# Fitting a minibinder to an RNA 2',3'-cyclic phosphodiesterase

This site on the RNA 2',3'-cyclic phosphodiesterase of Streptoalloteichus mixes positively charged arginines with aromatic rings and glycine-rich loops. Covering it means displacing water from charged and nonpolar groups that lie side by side. The binder facing this problem is a 69-residue minibinder.

Target sequence: MRLFTAVWPPASAVEDLAAALRPVTDAPPEGLRWTPAPRWHLTLCFHGECDEAARDKQVERLRRRAPKASAPTVRFAGSGVFRGVLWVGVEPREDGDAWALSGLAKAAGCNPRGFRAHLTVARWWGSRPDVLPARDLLASYTGPWWSPRELLLVRSDLGRGGSTYTPLARVPLGGRENRDSGEAEDR

Starting binder: KIYYYKLSENVTLEIDDEKEELTEFELEQIVQNIEDFYEELLEELKDKSYRVFEFEFNGLEVKMYVKKR

Here is the predicted structure of the unmutated complex.
């Protein structure tokens, strides 16, 4: 089974970006496949082909590490293209959020230096479609601030019209406020 | 350098990054794109008896090995 660890953005961030993309999604360029909003996610770590033992080991890793990881505050901002992918950038709010964001990839079991936070919003194969209208629209886009609440271990399967994703585990992140939020009134 | 990716029980990719210019993260993005276009790739190749499909995917030479069902 092919596995990856990811973050799913909250509905507020997804709905804001989807509304901003409406002009280009309502009149899609030929050859450009828009990723449906329910599939929008930030991949933290690709695990490749895994057997059940490797799956169980990754679940254990996430359950041990995610409660100790800080949740970054981020927003969608900017865009780019890479070999048949149109992506939206993920901007940390402050330097501490940049460290927390790359720390999620480390918690998932990947080298944070190889991690590049992004959201895939469209794909193509073969001749490059006209992506300039979407790129121009996204160049000035900034979304609402949000923080992930959990990490997901996800199974990817081949499917019609794109891969299908099945969540296998959901593991809550820790928060810095939670570690420091003992009832201060008695202390 | 040649990389192998098992997509399912029945499907394996061979990707030739001859110039070694791609990172592991970039290669996995290309694998995800191939996965997302799997059905279209099979239809474009128009040969249901083949077990090996050779094609160029966004500038890379790829072989897709499929167990026929």
């Amino acid at each position: 089974m092919r596995l990856f660890t990811a973050v799913w953005p909250p509905a507020s961030a997804v709905e804001d970006l989807a509304a901003a993309l409406r002009p280009v999604t309502d009149a899609p360029p030929e050859g450009l496949r828009w990723t449906p909003a329910p599939r929008w996610h930030l991949t933290l770590c690709f695990h490749g082909e895994c057997d059940e033992a490797a799956r169980d080991k990754q679940v254990e890793r996430l359950r041990r590490r995610a409660p100790k990881a800080s949740a970054p505050t981020v927003r969608f901002a900017g865009s780019g293209v890479f070999r048949g992918v149109l992506w939206v950038g993920v901007e940390p709010r402050e330097d501490g959020d940049a460290w927390a964001l790359s720390g999620l990839a480390k918690a998932a079991g990947c080298n944070p230096r190889g991690f590049r936070a992004h959201l895939t919003v469209a794909r193509w194969w073969g001749s490059r479609p006209d992506v300039l209208p979407a790129r121009d629209l996204l160049a000035s886009y900034t979304g609402p601030w949000w923080s992930p609440r959990e990490l997901l271990l996800v199974r990817s399967d081949l499917g019609r019209g794109g891969s299908t994703y099945t969540p296998l585990a959901r593991v809550p992140l820790g928060g810095r406020e939670n570690r420091d939020s003992g009832e201060a009134e008695d202390r | 350098k040649i990389y192998y990716y098992k997509l399912s029980e029945n499907v394996t990719l061979e990707i030739d990054d001859e110039k070694e210019e791609l990172t592991e993260f970039e290669l996995e993005q290309i694998v995800q794109n191939i996965e997302d276009f799997y059905e279209e790739l099979l239809e474009e190749l128009k040969d249901k008896s083949y077990r090996v499909f050779e094609f160029e995917f966004n500038g890379l030479e790829v072989k897709m090995y499929v167990k026929k069902r």

All structures and binding outcomes here are computed, not measured. Each step alters the template, the best design so far, and is judged against it. Substitutions made together share one outcome, so none can claim it alone.

## Step 1: Q to Y at position 29, D to P at 36, F to A at 37

Put simply, these substitutions are predicted to make the binder stick far less tightly. In the template's helix, Q29 hydrogen-bonds to target H118, D36 forms a salt bridge with target R33, and F37 lies against target R33, R123, W124 and W125. The variant cannot be placed reliably, but proline may distort the helix, and alanine cannot fill a ring's space.

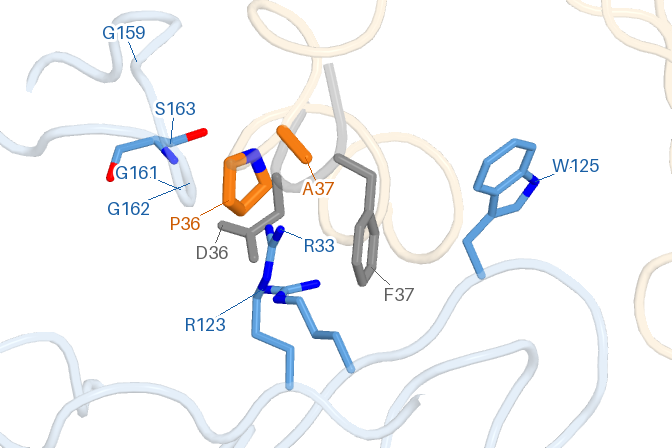
D to P at 36 and F to A at 37, overlaid on the template's pose near target R33, R123 and W125, with old side chains gray, new ones orange and target residues blue. Each close-up shows one of several predicted models, with close polar atoms joined by dashes; the text counts only contacts that most of the models share.

## Step 2: E to S at position 35, L to F at 41, F to L at 57

With these substitutions, the modelled binder appears to bind far less tightly. Serine lacks the charge that pairs binder E35 with target R2, and the other substitutions reshape side chains resting on target W125. No dependable pose emerges, so the new contacts are unknown.

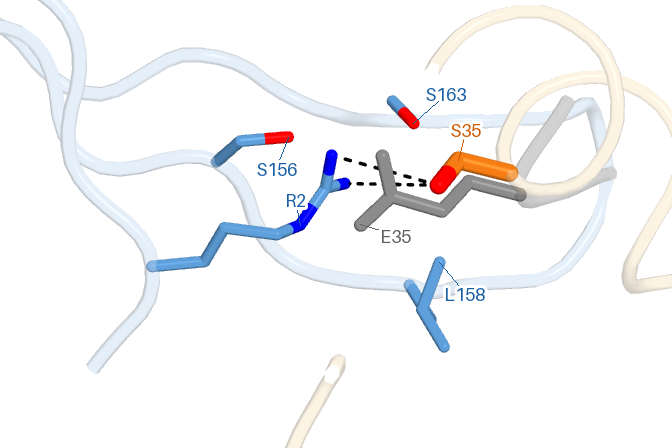
E to S at 35, near target R2, L158 and S163.

## Step 3: L to H at position 41, F to L at 57

With this pair, the computed complex seems far more loosely bound. Binder H41 still meets target W125, but L57, on the third strand, loses that contact. Binder I34 and F55 now reach the tryptophan, apparently without making up for this or for contacts lost at target R83 and F46.

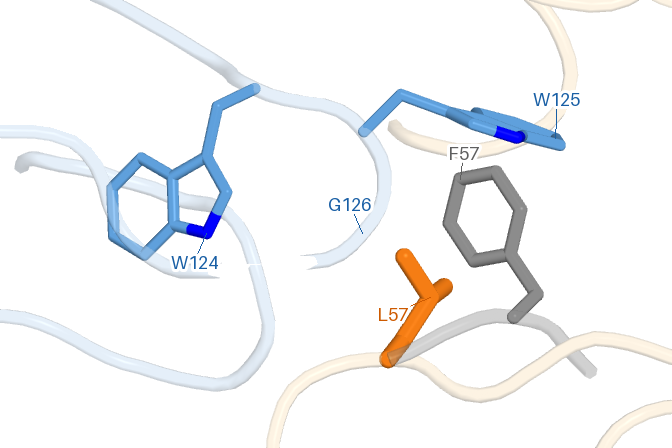
F to L at 57, near target W124, W125 and G126.

## Step 4: E to A at position 35, F to L at 53, N to G at 58

From what the model says, this combination likely enhances binding. Binder A35 gives up the salt bridge to target R2, and position 53 has no lasting target contact before or after. In a binder loop, G58 keeps the backbone hydrogen bond to target R83 but sheds asparagine's other contacts, while helix residue N33 gains packing against target V85.

The contacts do not readily explain the gain, though glycine's flexibility may suit the loop. All three substitutions enter the template.

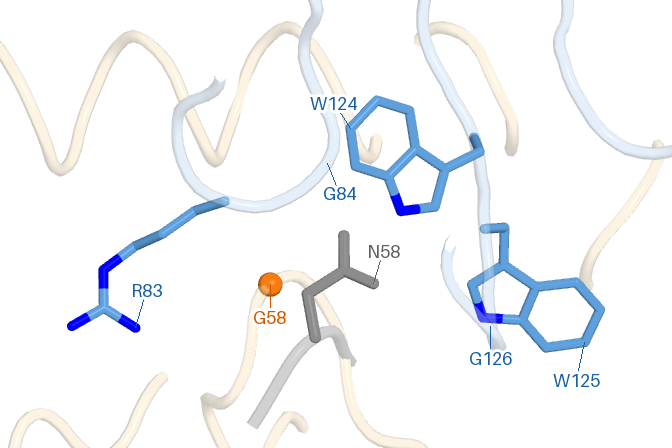
N to G at 58, near target R83, W124 and G126.

## Step 5: S to M at position 8, F to W at 57, G to E at 59

These three together: a worse binder, by prediction. Binder W57 stays against target W125 and adds a hydrogen bond to the backbone of target R83. Binder M8 only grazes the target, and E59 makes no lasting contact. Elsewhere, bonds to target R2 and R83 switch partners, leaving no clear cause.

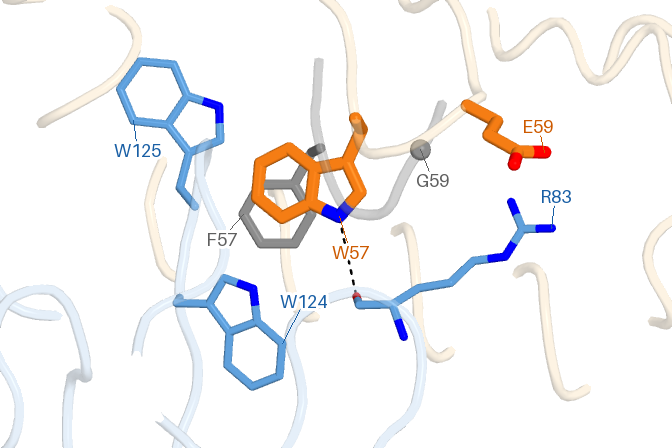
F to W at 57 and G to E at 59, near target R83 and W125.

## Step 6: E to V at position 26, L to V at 41

The predicted binding outlook for this pair is strongly negative. Binder V26 only brushes target F82, where glutamate packs, while V41 still reaches target W125. Valine branches close to the backbone and suits helices poorly, which may explain why contacts also rearrange elsewhere.

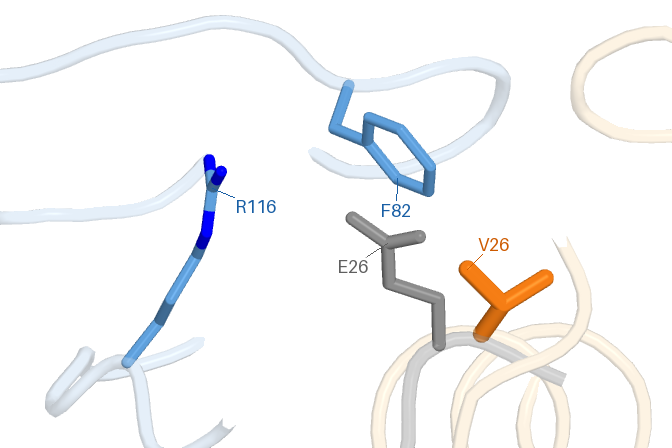
E to V at 26, near target F82 and R116.

## Step 7: F to R at position 57, L to D at 60

Put simply, these substitutions are expected to loosen the binder's hold greatly. The template's strand residues F57 and L60 rest on target W125 and R83, respectively, and neither replacement keeps a steady contact. Charges probably disrupt this nonpolar packing, even though aspartate might seem a natural partner for arginine.

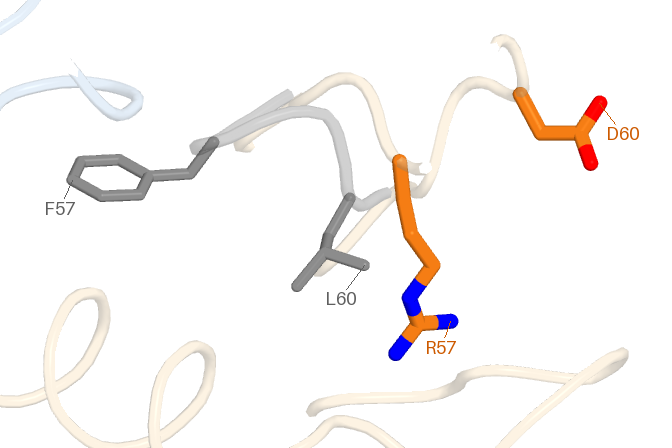
F to R at 57 and L to D at 60, with the old binder overlaid on the new pose and no target residue close enough to draw.

## Step 8: F to L at position 25, E to N at 28

With this pair, the binder appears in the model to bind much less tightly. Binder F25 spans target T43, F46 and F115, whereas leucine reaches only F46. Binder N28 also touches that ring but loses the salt bridge to target R2, and binder K6 loses its backbone bond to the same arginine. The losses may compound one another.

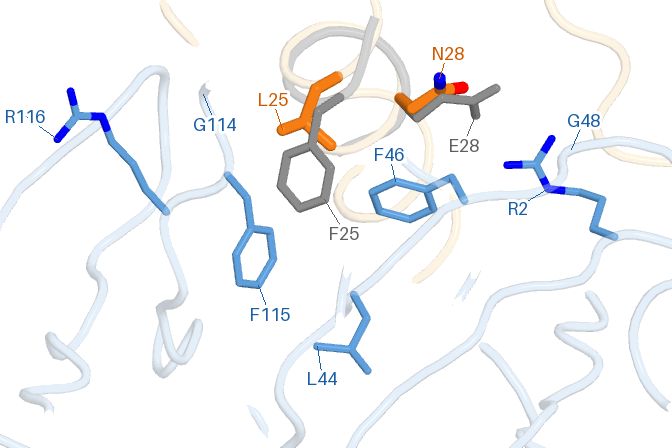
F to L at 25 and E to N at 28, near target R2, F46 and F115.

## Step 9: Q to I at position 29, Q to D at 32

With these helix substitutions, the predicted complex seems more tightly bound. Binder I29 trades a hydrogen bond to target H118 for packing across target F46, F82 and H118. Binder D32 stays against target F46 and adds a salt bridge to target R123, while binder D36 regains its bridge to target R33.

A plausible reading is that each side chain now matches its surroundings: hydrocarbon among rings, and an acid beside arginine. Both substitutions join the template.

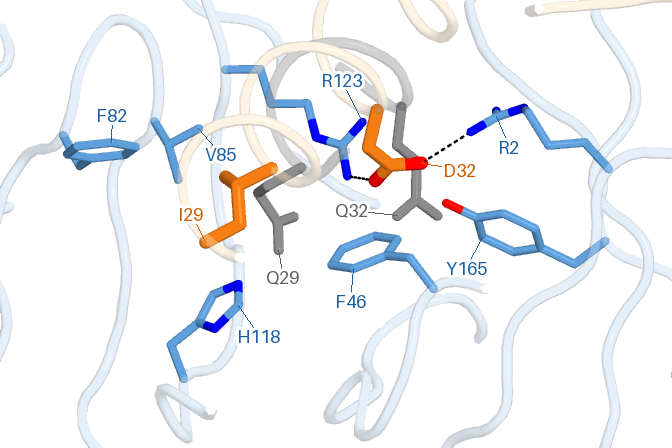
Q to I at 29 and Q to D at 32, near target F46, F82, H118 and R123.

## Step 10: I to L at position 29, E to W at 44, G to W at 58

According to the model, this set likely diminishes binding sharply. Binder L29 loses target F46, and W44 loses target W125. Binder W58 gains packing around target R83 and W124, but the binder's E21 and L22 let go of R83. The added bulk may disturb more than it contributes.

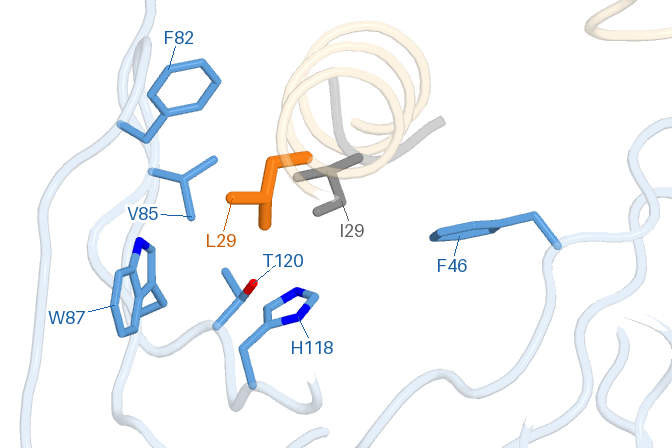
I to L at 29, near target F46, F82 and H118.

## Step 11: S to G at position 8, E to V at 39

This pair: essentially no change in predicted binding. Binder G8, on the first strand, gains a backbone hydrogen bond to target E49. Binder V39 keeps glutamate's packing against target R160 and adds target G159, suggesting that charge matters little here. The template stays as it is.

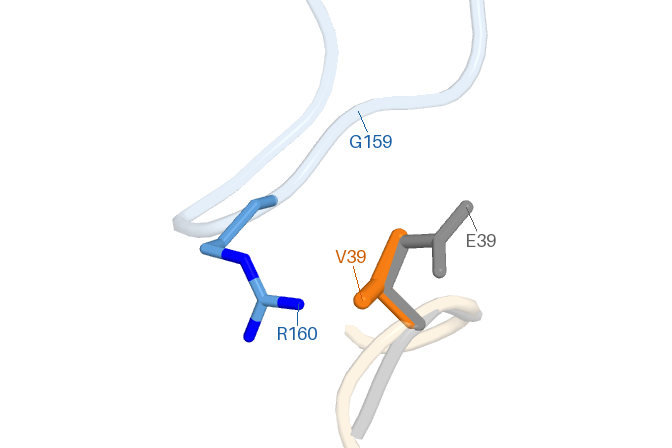
E to V at 39, near target G159 and R160.

## Step 12: E to D at position 26, I to E at 29, D to S at 36

The computed outlook for binding is strongly negative. The binder's shorter D26 loses a salt bridge to target R116, and S36 loses those to target R33 and R123. Binder E29 gains polar bonds to target H118, T120 and R123 but leaves target F46. Those bonds may not repay the cost of taking a charge out of water.

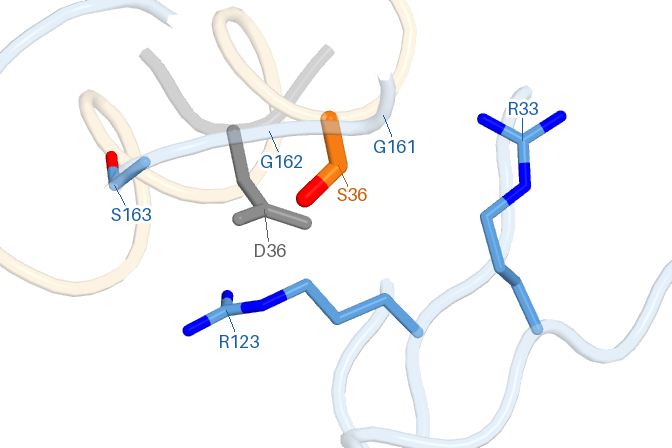
D to S at 36, near target R33, R123 and S163.

## Step 13: E to V at position 28, F to I at 37, E to L at 44

Put simply, the model has this variant sticking far less tightly. In the template, E28 touches target F46, while F37 and E44 both meet target W125. The variant has no trustworthy pose to explain the loss, but making the helix more hydrophobic is evidently not enough.

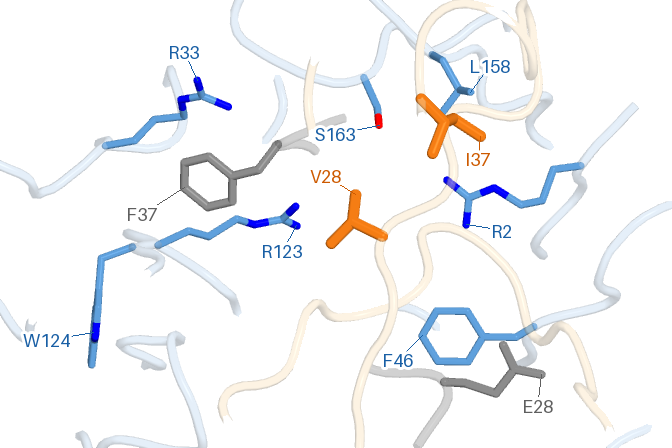
F to I at 37 and E to V at 28, overlaid on the template's pose near target R33, F46, R123 and W124.

## Step 14: E to Q at position 26, A to D at 35, L to F at 60

With these substitutions, the binder is predicted to bind far less tightly. Binder D35 gains a salt bridge to target R2, but Q26 loses target F82 and R116, and F60 finds no steady partner. The whole pose shifts, so an attractive local bond comes with losses elsewhere.

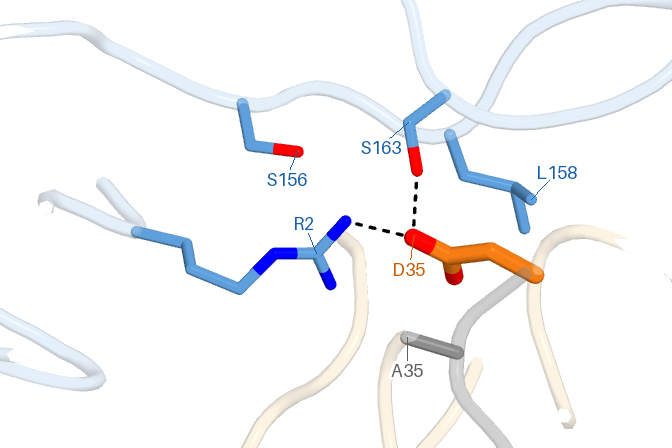
A to D at 35, near target R2, L158 and S163.

## Step 15: F to L at position 25, F to V at 37, L to I at 60

With this set, the modelled complex seems about as tightly bound. The binder's smaller L25 keeps only target F46, and V37 keeps target R123 and W125. Closer packing of binder I60 against target R83, and new bonds from binder D36, may compensate. The template is unchanged, but leucine at 25, also present in step 8, is tolerated in this setting.

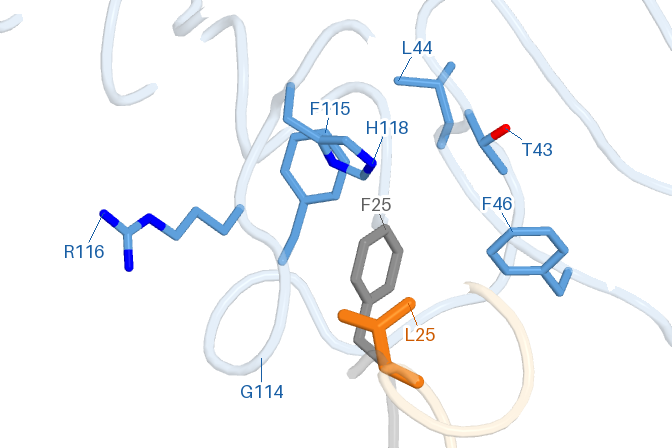
F to L at 25, near target F46, G114, F115 and R116.

## Step 16: L to Q at position 22, F to E at 25, E to Y at 40

From what the model says, these substitutions likely weaken binding greatly. Binder Q22 swaps packing against target F82 and R83 for a hydrogen bond to the arginine. Binder E25 loses target F46, and Y40 loses the salt bridge to target R33. Polar groups probably cover these target rings poorly.

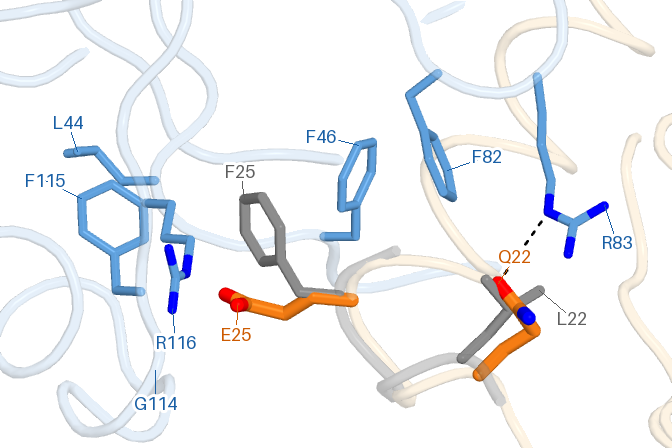
F to E at 25 and L to Q at 22, near target F46, F82, R83 and F115.

## Step 17: L to M at position 22, E to R at 28, E to R at 56

This combination: no real change in computed binding. Binder M22 preserves the packing against target F82 and R83, R28 still touches target F46, and R56 makes no lasting contact. Neither replaced glutamate has a salt bridge to the target in this template, which may explain why charge reversal is tolerated. None is carried forward.

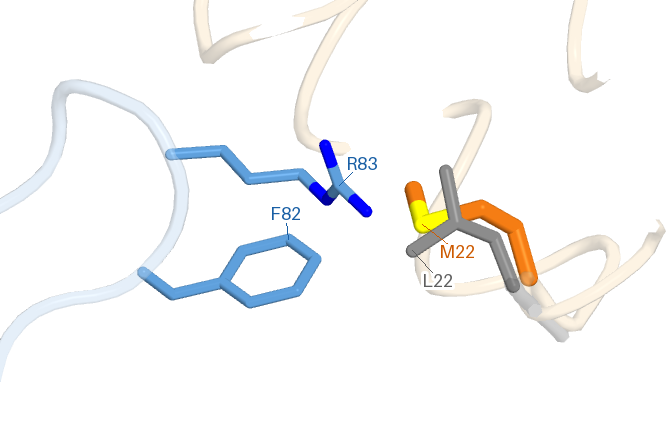
L to M at 22, near target F82 and R83.

## The resulting design

The best design is the template from step 9, with a confidently modelled interface and far better predicted binding than the start. It carries Q to I at position 29, Q to D at 32, E to A at 35, F to L at 53 and N to G at 58.

Final binder: KIYYYKLSENVTLEIDDEKEELTEFELEIIVDNIADFYEELLEELKDKSYRVLEFEFGGLEVKMYVKKR

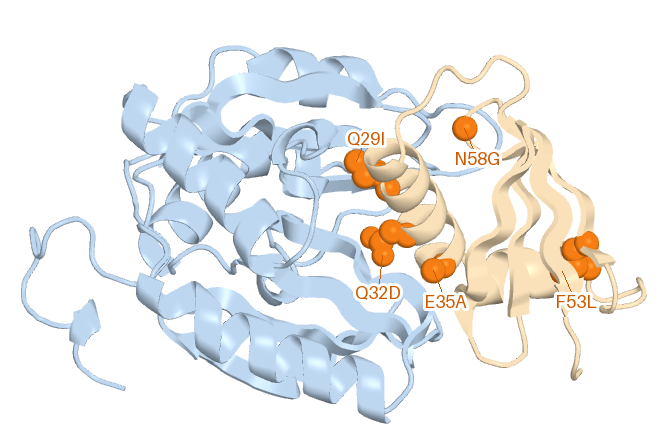
The whole final complex, with the target pale blue, the binder pale orange and side chains that differ from the start as orange spheres.

## What this target wants

The predictions favor a helix that offers nonpolar side chains to the target's rings and acids to its arginines. Binder L22, F25, I29 and I30 cover the patch around target F46 and F82, while binder F37, L41 and F57 surround target W125. Binder D32, D36 and E40 engage the target's R123 and R33, and binder E21 and E26 pair with target R83 and R116. At binder position 58, glycine suffices for the backbone bond to target R83.

The predictions tolerate some nonpolar exchanges at binder positions 22, 25, 37 and 60. They disfavor variants that put charges at 25, 29, 57 or 60, or that replace binder E26, D36, L41, E44 or F57. Because those substitutions always come with others, each warning is an inference. The broader pattern is to keep the rings covered and the acids paired, and to avoid trading established packing for one new bond.